The target was a type II toxin-antitoxin system RelE/ParE family toxin from Empedobacter: MRLEFLPKLPQDIEQAISYYSNFSTSAAKSYLTELTKVLEALEINPFYQVKYRNLRAKPFKSFPYLVLFETNEEEKTVFIYAVFNTHRNPTKYPK

The starting binder was a nanobody (VHH): QVQLVESGGGLVQAGGSLRLSCAASGIIFSSYVIGWYRQAPGKERELVAGIIIRYGLSYYADSVKGRFTISRDNAKNTVYLQMNSLKPEDTAVYYCAARSLYDPDKEYWGQGTQVTVSS

The site combined helices of the toxin with its strand residues L3 and F5. The nanobody's CDR2 loop laid Y55, L57 and Y59 across a hydrophobic patch that included target L3, F5, L9, I13, L32 and L39, while CDR3 met target K29, T33, T36 and E40. Target E14, K29 and E43 supplied salt bridges. Residues are numbered sequentially along each chain, without an antibody scheme. All structures and binding outcomes here were computed rather than measured.

## Round 1: Y55→D/Y59→N

The Y55→D/Y59→N variant, modelled with the toxin, seemed a far weaker binder than the starting design, which remained the template, the best design so far. Binder Y55 had lain against target L3, F5 and L39 and hydrogen-bonded to E43 and the E40 backbone, while Y59 had covered target I13, E14, I17 and L32. The variant could not be placed reliably. Small polar side chains probably could not cover this surface, although the two substitutions were not separated.

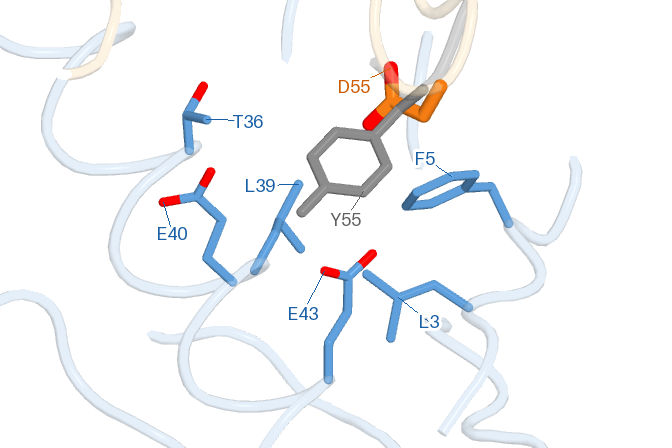
Y55→D laid onto the template's pose near target L3, F5, L39 and E43, with the old side chain gray, the new one orange and target residues blue. The close-ups each come from a single predicted structure, whose polar contacts are dashed; the description keeps to bonds found in a majority of the models.

## Round 2: L57→Y/L101→I

L57→Y/L101→I was predicted to reduce affinity sharply. In the template, L57 rested on target F5 and L9, and L101 of CDR3 on target T36. No dependable binding geometry emerged for the variant. A bulky, polar-tipped tyrosine may have fitted poorly in the leucine's place, but isoleucine's different branching could also have contributed.

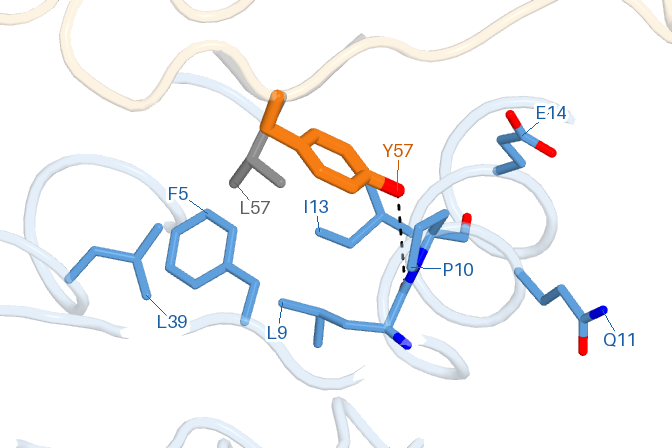
L57→Y among target F5, L9, P10 and I13.

## Round 3: R54→K

R54→K outperformed the template in the predictions and replaced it. The CDR2 arginine had formed a salt bridge with target E43, whereas lysine engaged both E40 and E43. Since the charge was unchanged, the gain may have come from how the side chain sat between these glutamates, roughly a helical turn apart.

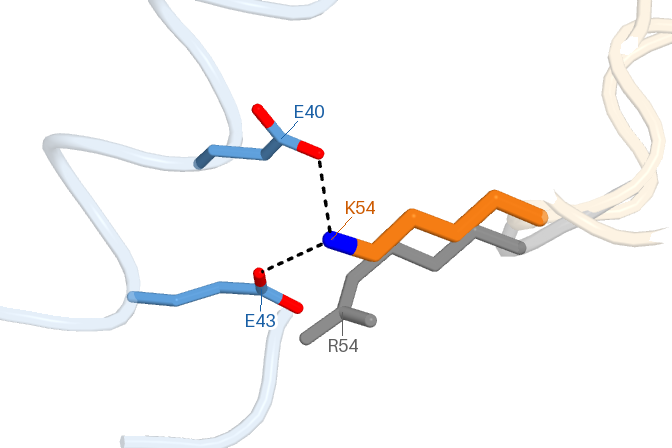
R54→K beside target E40 and E43.

## Round 4: K54→I

Modelled in the complex, the K54→I variant appeared to bind more weakly and was set aside. Isoleucine gave up the salt bridges to target E40 and E43 without finding a steady contact, and binder I52 lost its packing against target L32. A short hydrocarbon side chain apparently had little to offer this acidic patch.

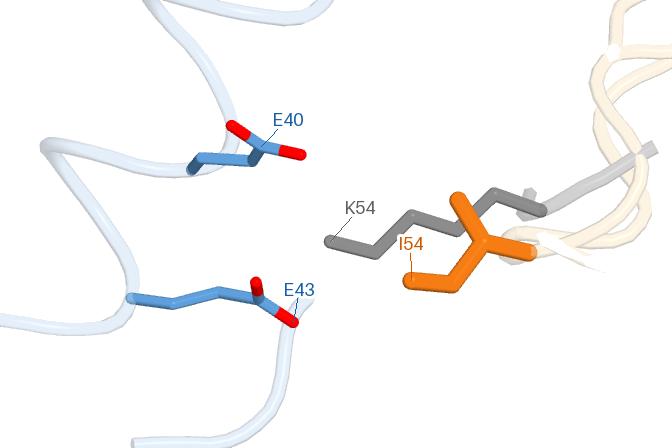
K54→I beside target E40 and E43.

## Round 5: K54→H/Y55→K

K54→H/Y55→K brought a large loss of predicted affinity, and the variant had no trustworthy pose. Histidine, mostly uncharged at neutral pH, was unlikely to reproduce the binder lysine's bridges to target E40 and E43. Lysine at position 55 supplied a positive charge next door, but removed the ring that had covered target L3, F5 and L39. Either loss could have mattered.

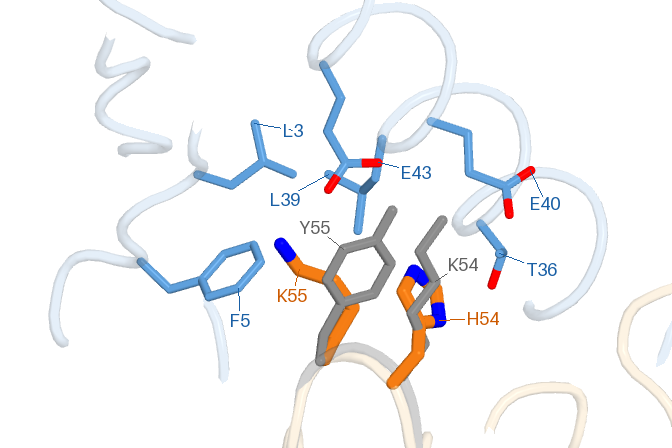
K54→H/Y55→K laid onto the template's pose near target L3, F5, L39, E40 and E43.

## Round 6: I52→M

I52→M roughly matched the template in predicted binding and was not adopted. The CDR2 isoleucine touched target L32, and the longer methionine reached L35 and T36 as well. The wider contact brought no evident benefit, perhaps because ordering a flexible side chain carries its own cost.

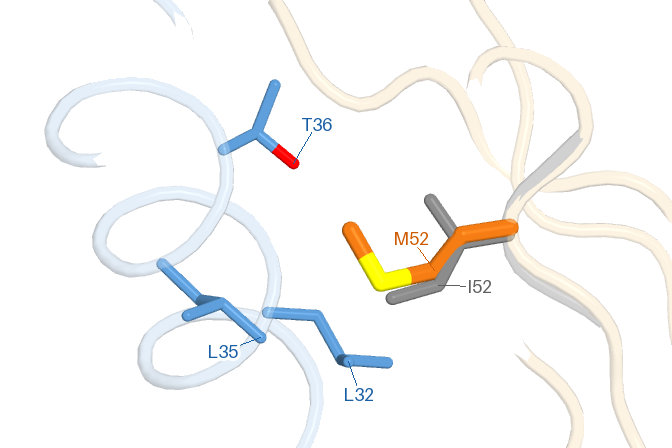
I52→M with target L32, L35 and T36.

## Round 7: R99→L/Y102→H

The modelled R99→L/Y102→H variant seemed a stronger binder and became the template. In CDR3, R99 had lain against target K29, bringing like charges together. Leucine kept the packing without the charge. Histidine preserved the tyrosine's hydrogen bond to target E40, and binder P104 gained a backbone hydrogen bond to K29. Relief of repulsion was a plausible explanation, though neither substitution was tested alone.

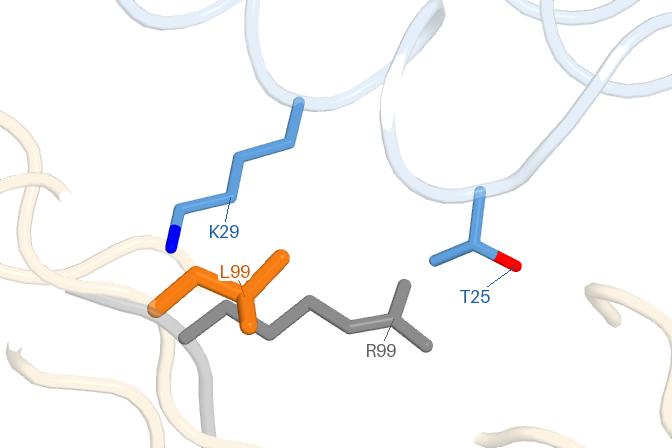
R99→L near target T25 and K29.

## Round 8: L57→F/H102→E

L57→F/H102→E was computed to be an affinity-reducing change. Phenylalanine retained the leucine's contacts with target F5 and L9 and added P10 and I13. Glutamate at binder position 102, however, lost the hydrogen bond to target E40 and made no lasting contact. Repulsion between the carboxylates may have been responsible, although a cost from the larger ring could not be excluded.

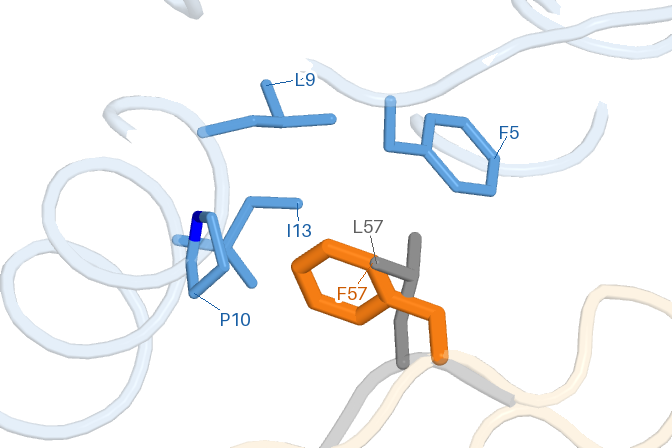
L57→F with target F5, L9, P10 and I13.

## Round 9: K54→R

The reversion K54→R stood about level with the template in the predictions, so lysine stayed. Arginine again bridged to target E43 and gave up E40. The contacts did not explain why a difference that mattered in round 3 had now faded; lysine's advantage may have depended on the surrounding sequence.

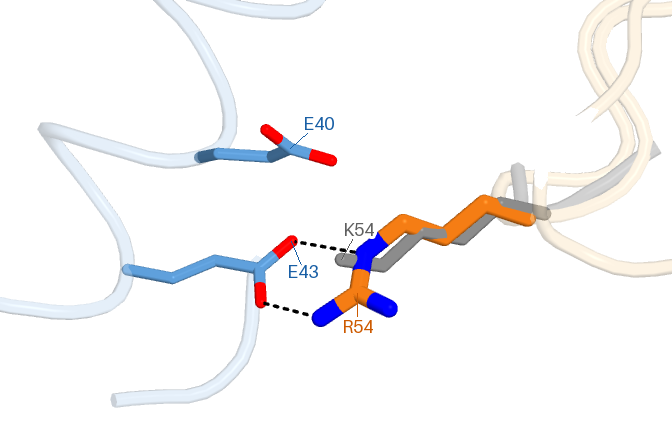
K54→R beside target E40 and E43.

## Round 10: L101→F

In the modelled complex, the L101→F variant looked a weaker binder. Leucine had rested against target L32 and T36, but phenylalanine kept only T36, and binder I52 also lost touch with L32. The rigid ring probably fitted this helical surface less well, despite being hydrophobic.

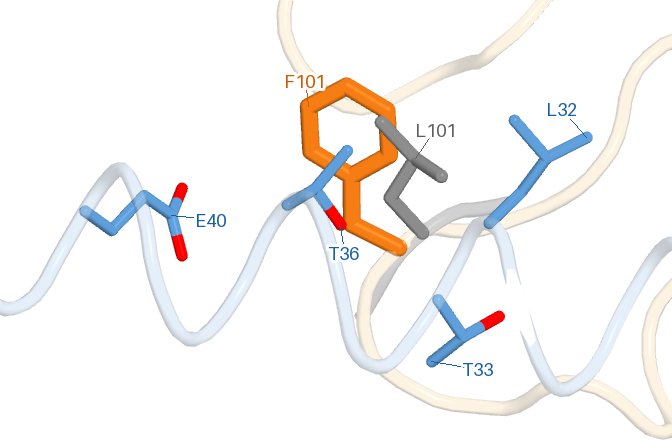
L101→F near target L32, T33, T36 and E40.

## Round 11: Y55→W

Y55→W was predicted to be essentially affinity-neutral, and tyrosine was retained. Tryptophan preserved the packing against target L3, F5, L39 and E43 and the hydrogen bond to E43, while extending to T36 and E40. Both residues offer an aromatic face and a hydrogen-bond donor, which seemed to matter more than extra size.

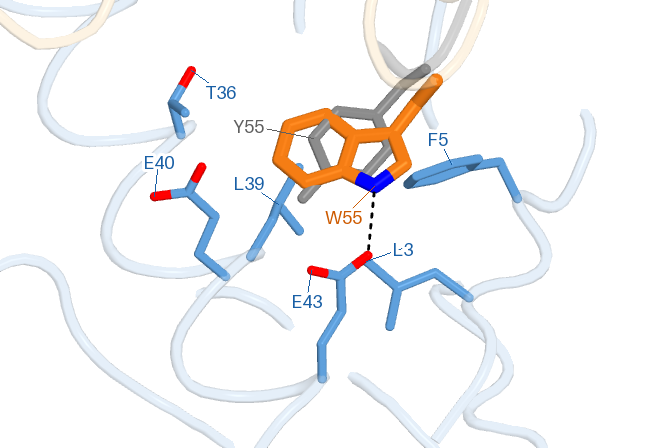
Y55→W among target L3, F5, T36, L39, E40 and E43.

## Round 12: L57→Y/P104→A

L57→Y/P104→A fell far short of the template in predicted binding. Tyrosine kept target F5 and reached P10 and I13, but exchanged packing against L9 for a hydrogen bond to its backbone. Alanine retained the proline's backbone hydrogen bond to target K29. Elsewhere, binder W109 met target T25, while binder I52 left target L32. Tyrosine at 57 had now appeared in two poor variants, suggesting a misfit, though each carried another substitution, here one that may have loosened CDR3.

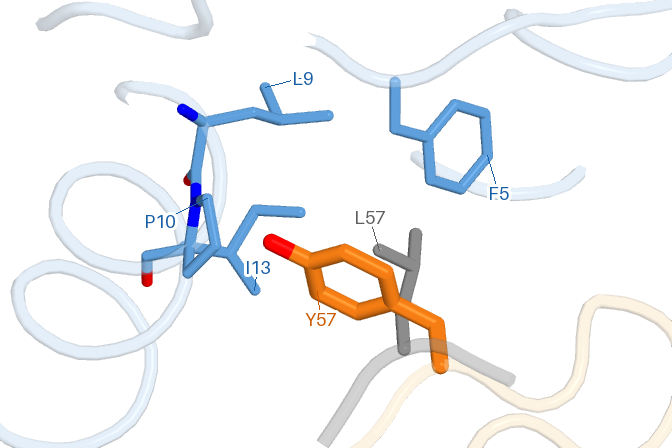
L57→Y with target F5, L9, P10 and I13.

## Round 13: L57→I/Y59→R

As modelled, the L57→I/Y59→R variant appeared a much weaker binder. Isoleucine touched target F5, P10 and I13 but lost L9, and arginine kept the tyrosine's contacts with target E14 and I17 but lost L32. In the binder's framework, Y60 lost its backbone hydrogen bond to target E14, and D62 came close to that like-charged glutamate. Together the substitutions seemed to disturb both the hydrophobic packing and its polar border.

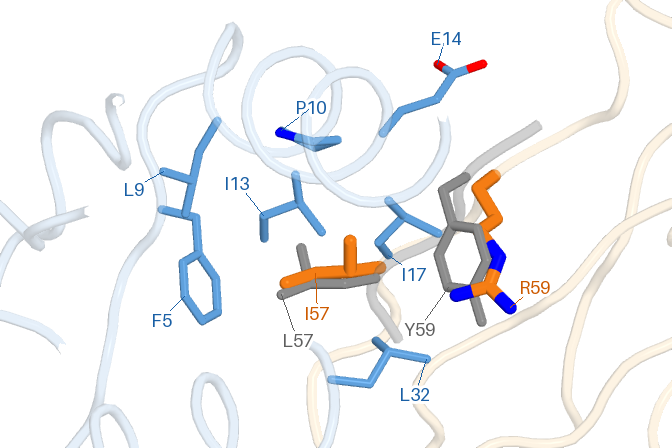
L57→I/Y59→R near target F5, L9, I13, E14, I17 and L32.

## Round 14: V33→A/S100→N

V33→A/S100→N enhanced predicted affinity and gave the new template. V33 of CDR1 had contacted target L32, while S100 of CDR3 had only grazed target K29 and T33. Neither replacement made a persistent contact, and binder P104 lost its backbone hydrogen bond to K29. The contacts therefore did not explain the gain, nor could it be assigned to either substitution.

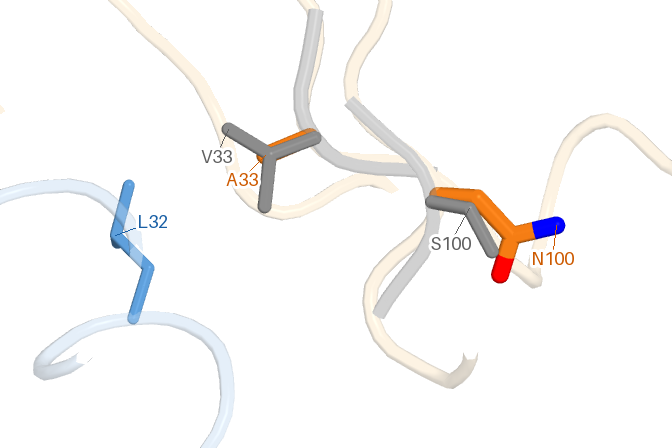
V33→A/S100→N with target L32.

## Round 15: I52→M/L101→T

I52→M/L101→T was predicted to underperform the template. Methionine again extended from target L32 to L35 and T36, while threonine kept T36 but lost the leucine's contact with L32. Because I52→M alone had been neutral on an earlier template, the smaller, more polar threonine was the likelier cause.

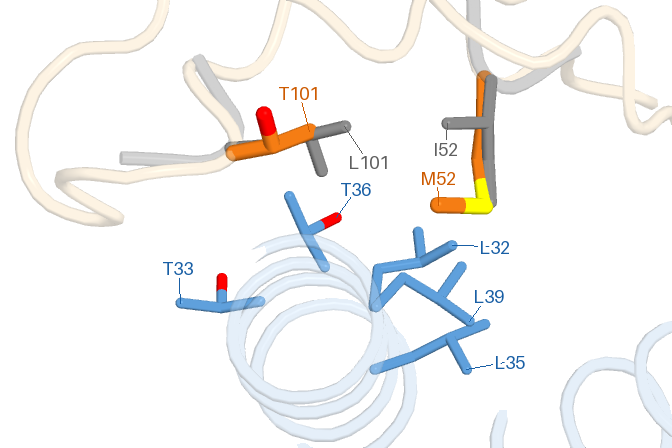
I52→M/L101→T near target L32, L35 and T36.

## Round 16: L99→A

The L99→A variant, modelled with the toxin, seemed little different as a binder, and leucine stayed. Alanine still lay against target K29. Bulk thus appeared unimportant here, consistent with the idea that removing a positive charge had helped in round 7.

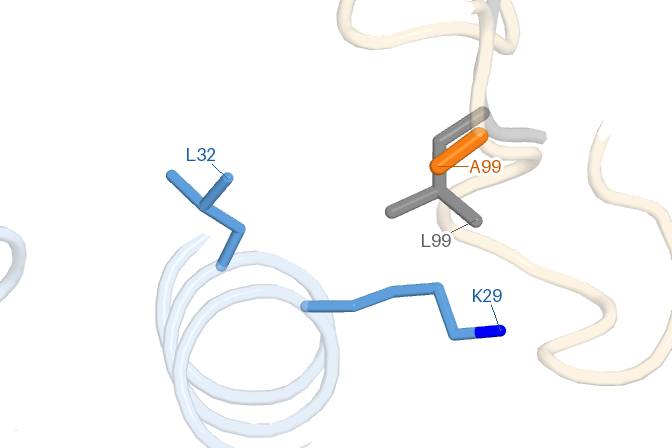
L99→A near target K29 and L32.

## The resulting design

The best design overall came from round 14: QVQLVESGGGLVQAGGSLRLSCAASGIIFSSYAIGWYRQAPGKERELVAGIIIKYGLSYYADSVKGRFTISRDNAKNTVYLQMNSLKPEDTAVYYCAALNLHDPDKEYWGQGTQVTVSS

It carried V33→A/R54→K/R99→L/S100→N/Y102→H and was predicted to bind far better than the starting nanobody, through a confidently modelled interface.

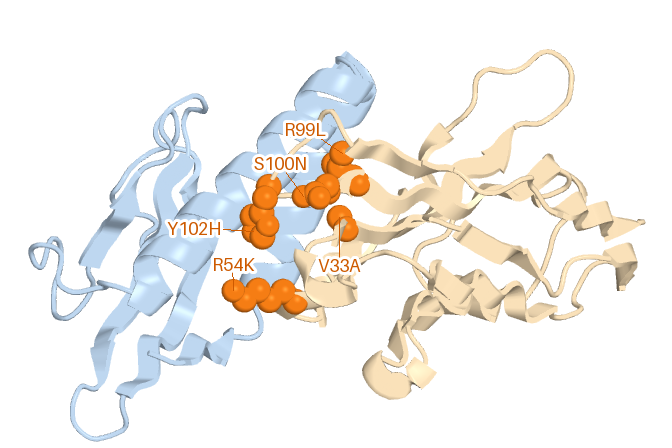
The whole final complex, with the target pale blue, the binder pale orange and side chains that differ from the start as orange spheres.

## What the target wanted

The predictions favored a hydrophobic core built mainly from CDR2. Binder position 55 was best served by an aromatic hydrogen-bond donor, tyrosine or tryptophan, covering target L3, F5 and L39 and reaching E43. Tyrosine at 59 spanned target E14, I17 and L32, and leucine at 57 fitted F5 and L9. Every variant altering 57 or 59 fared worse, though always with a second substitution. Around target L32, the models accepted isoleucine or methionine at binder position 52 and preferred leucine at 101.

At the rim, they favored complementary polar chemistry: lysine, or in the later template arginine, at binder position 54 by target E40 and E43; a hydrogen-bond donor at 102 for E40; and an uncharged residue, which could be small, at 99 beside K29. Binder Y60 and K65 held target E14, and binder E107 paired with K29, but these were never varied. Binder A33 and N100 were favored as a pair, for no evident reason.

The predictions argued against charged replacements for the core aromatics, loss of the positive charge at 54, a ring or small polar residue at 101, and probably like charges facing target K29 or E40. Larger side chains that merely touched more of the toxin brought no predicted gain.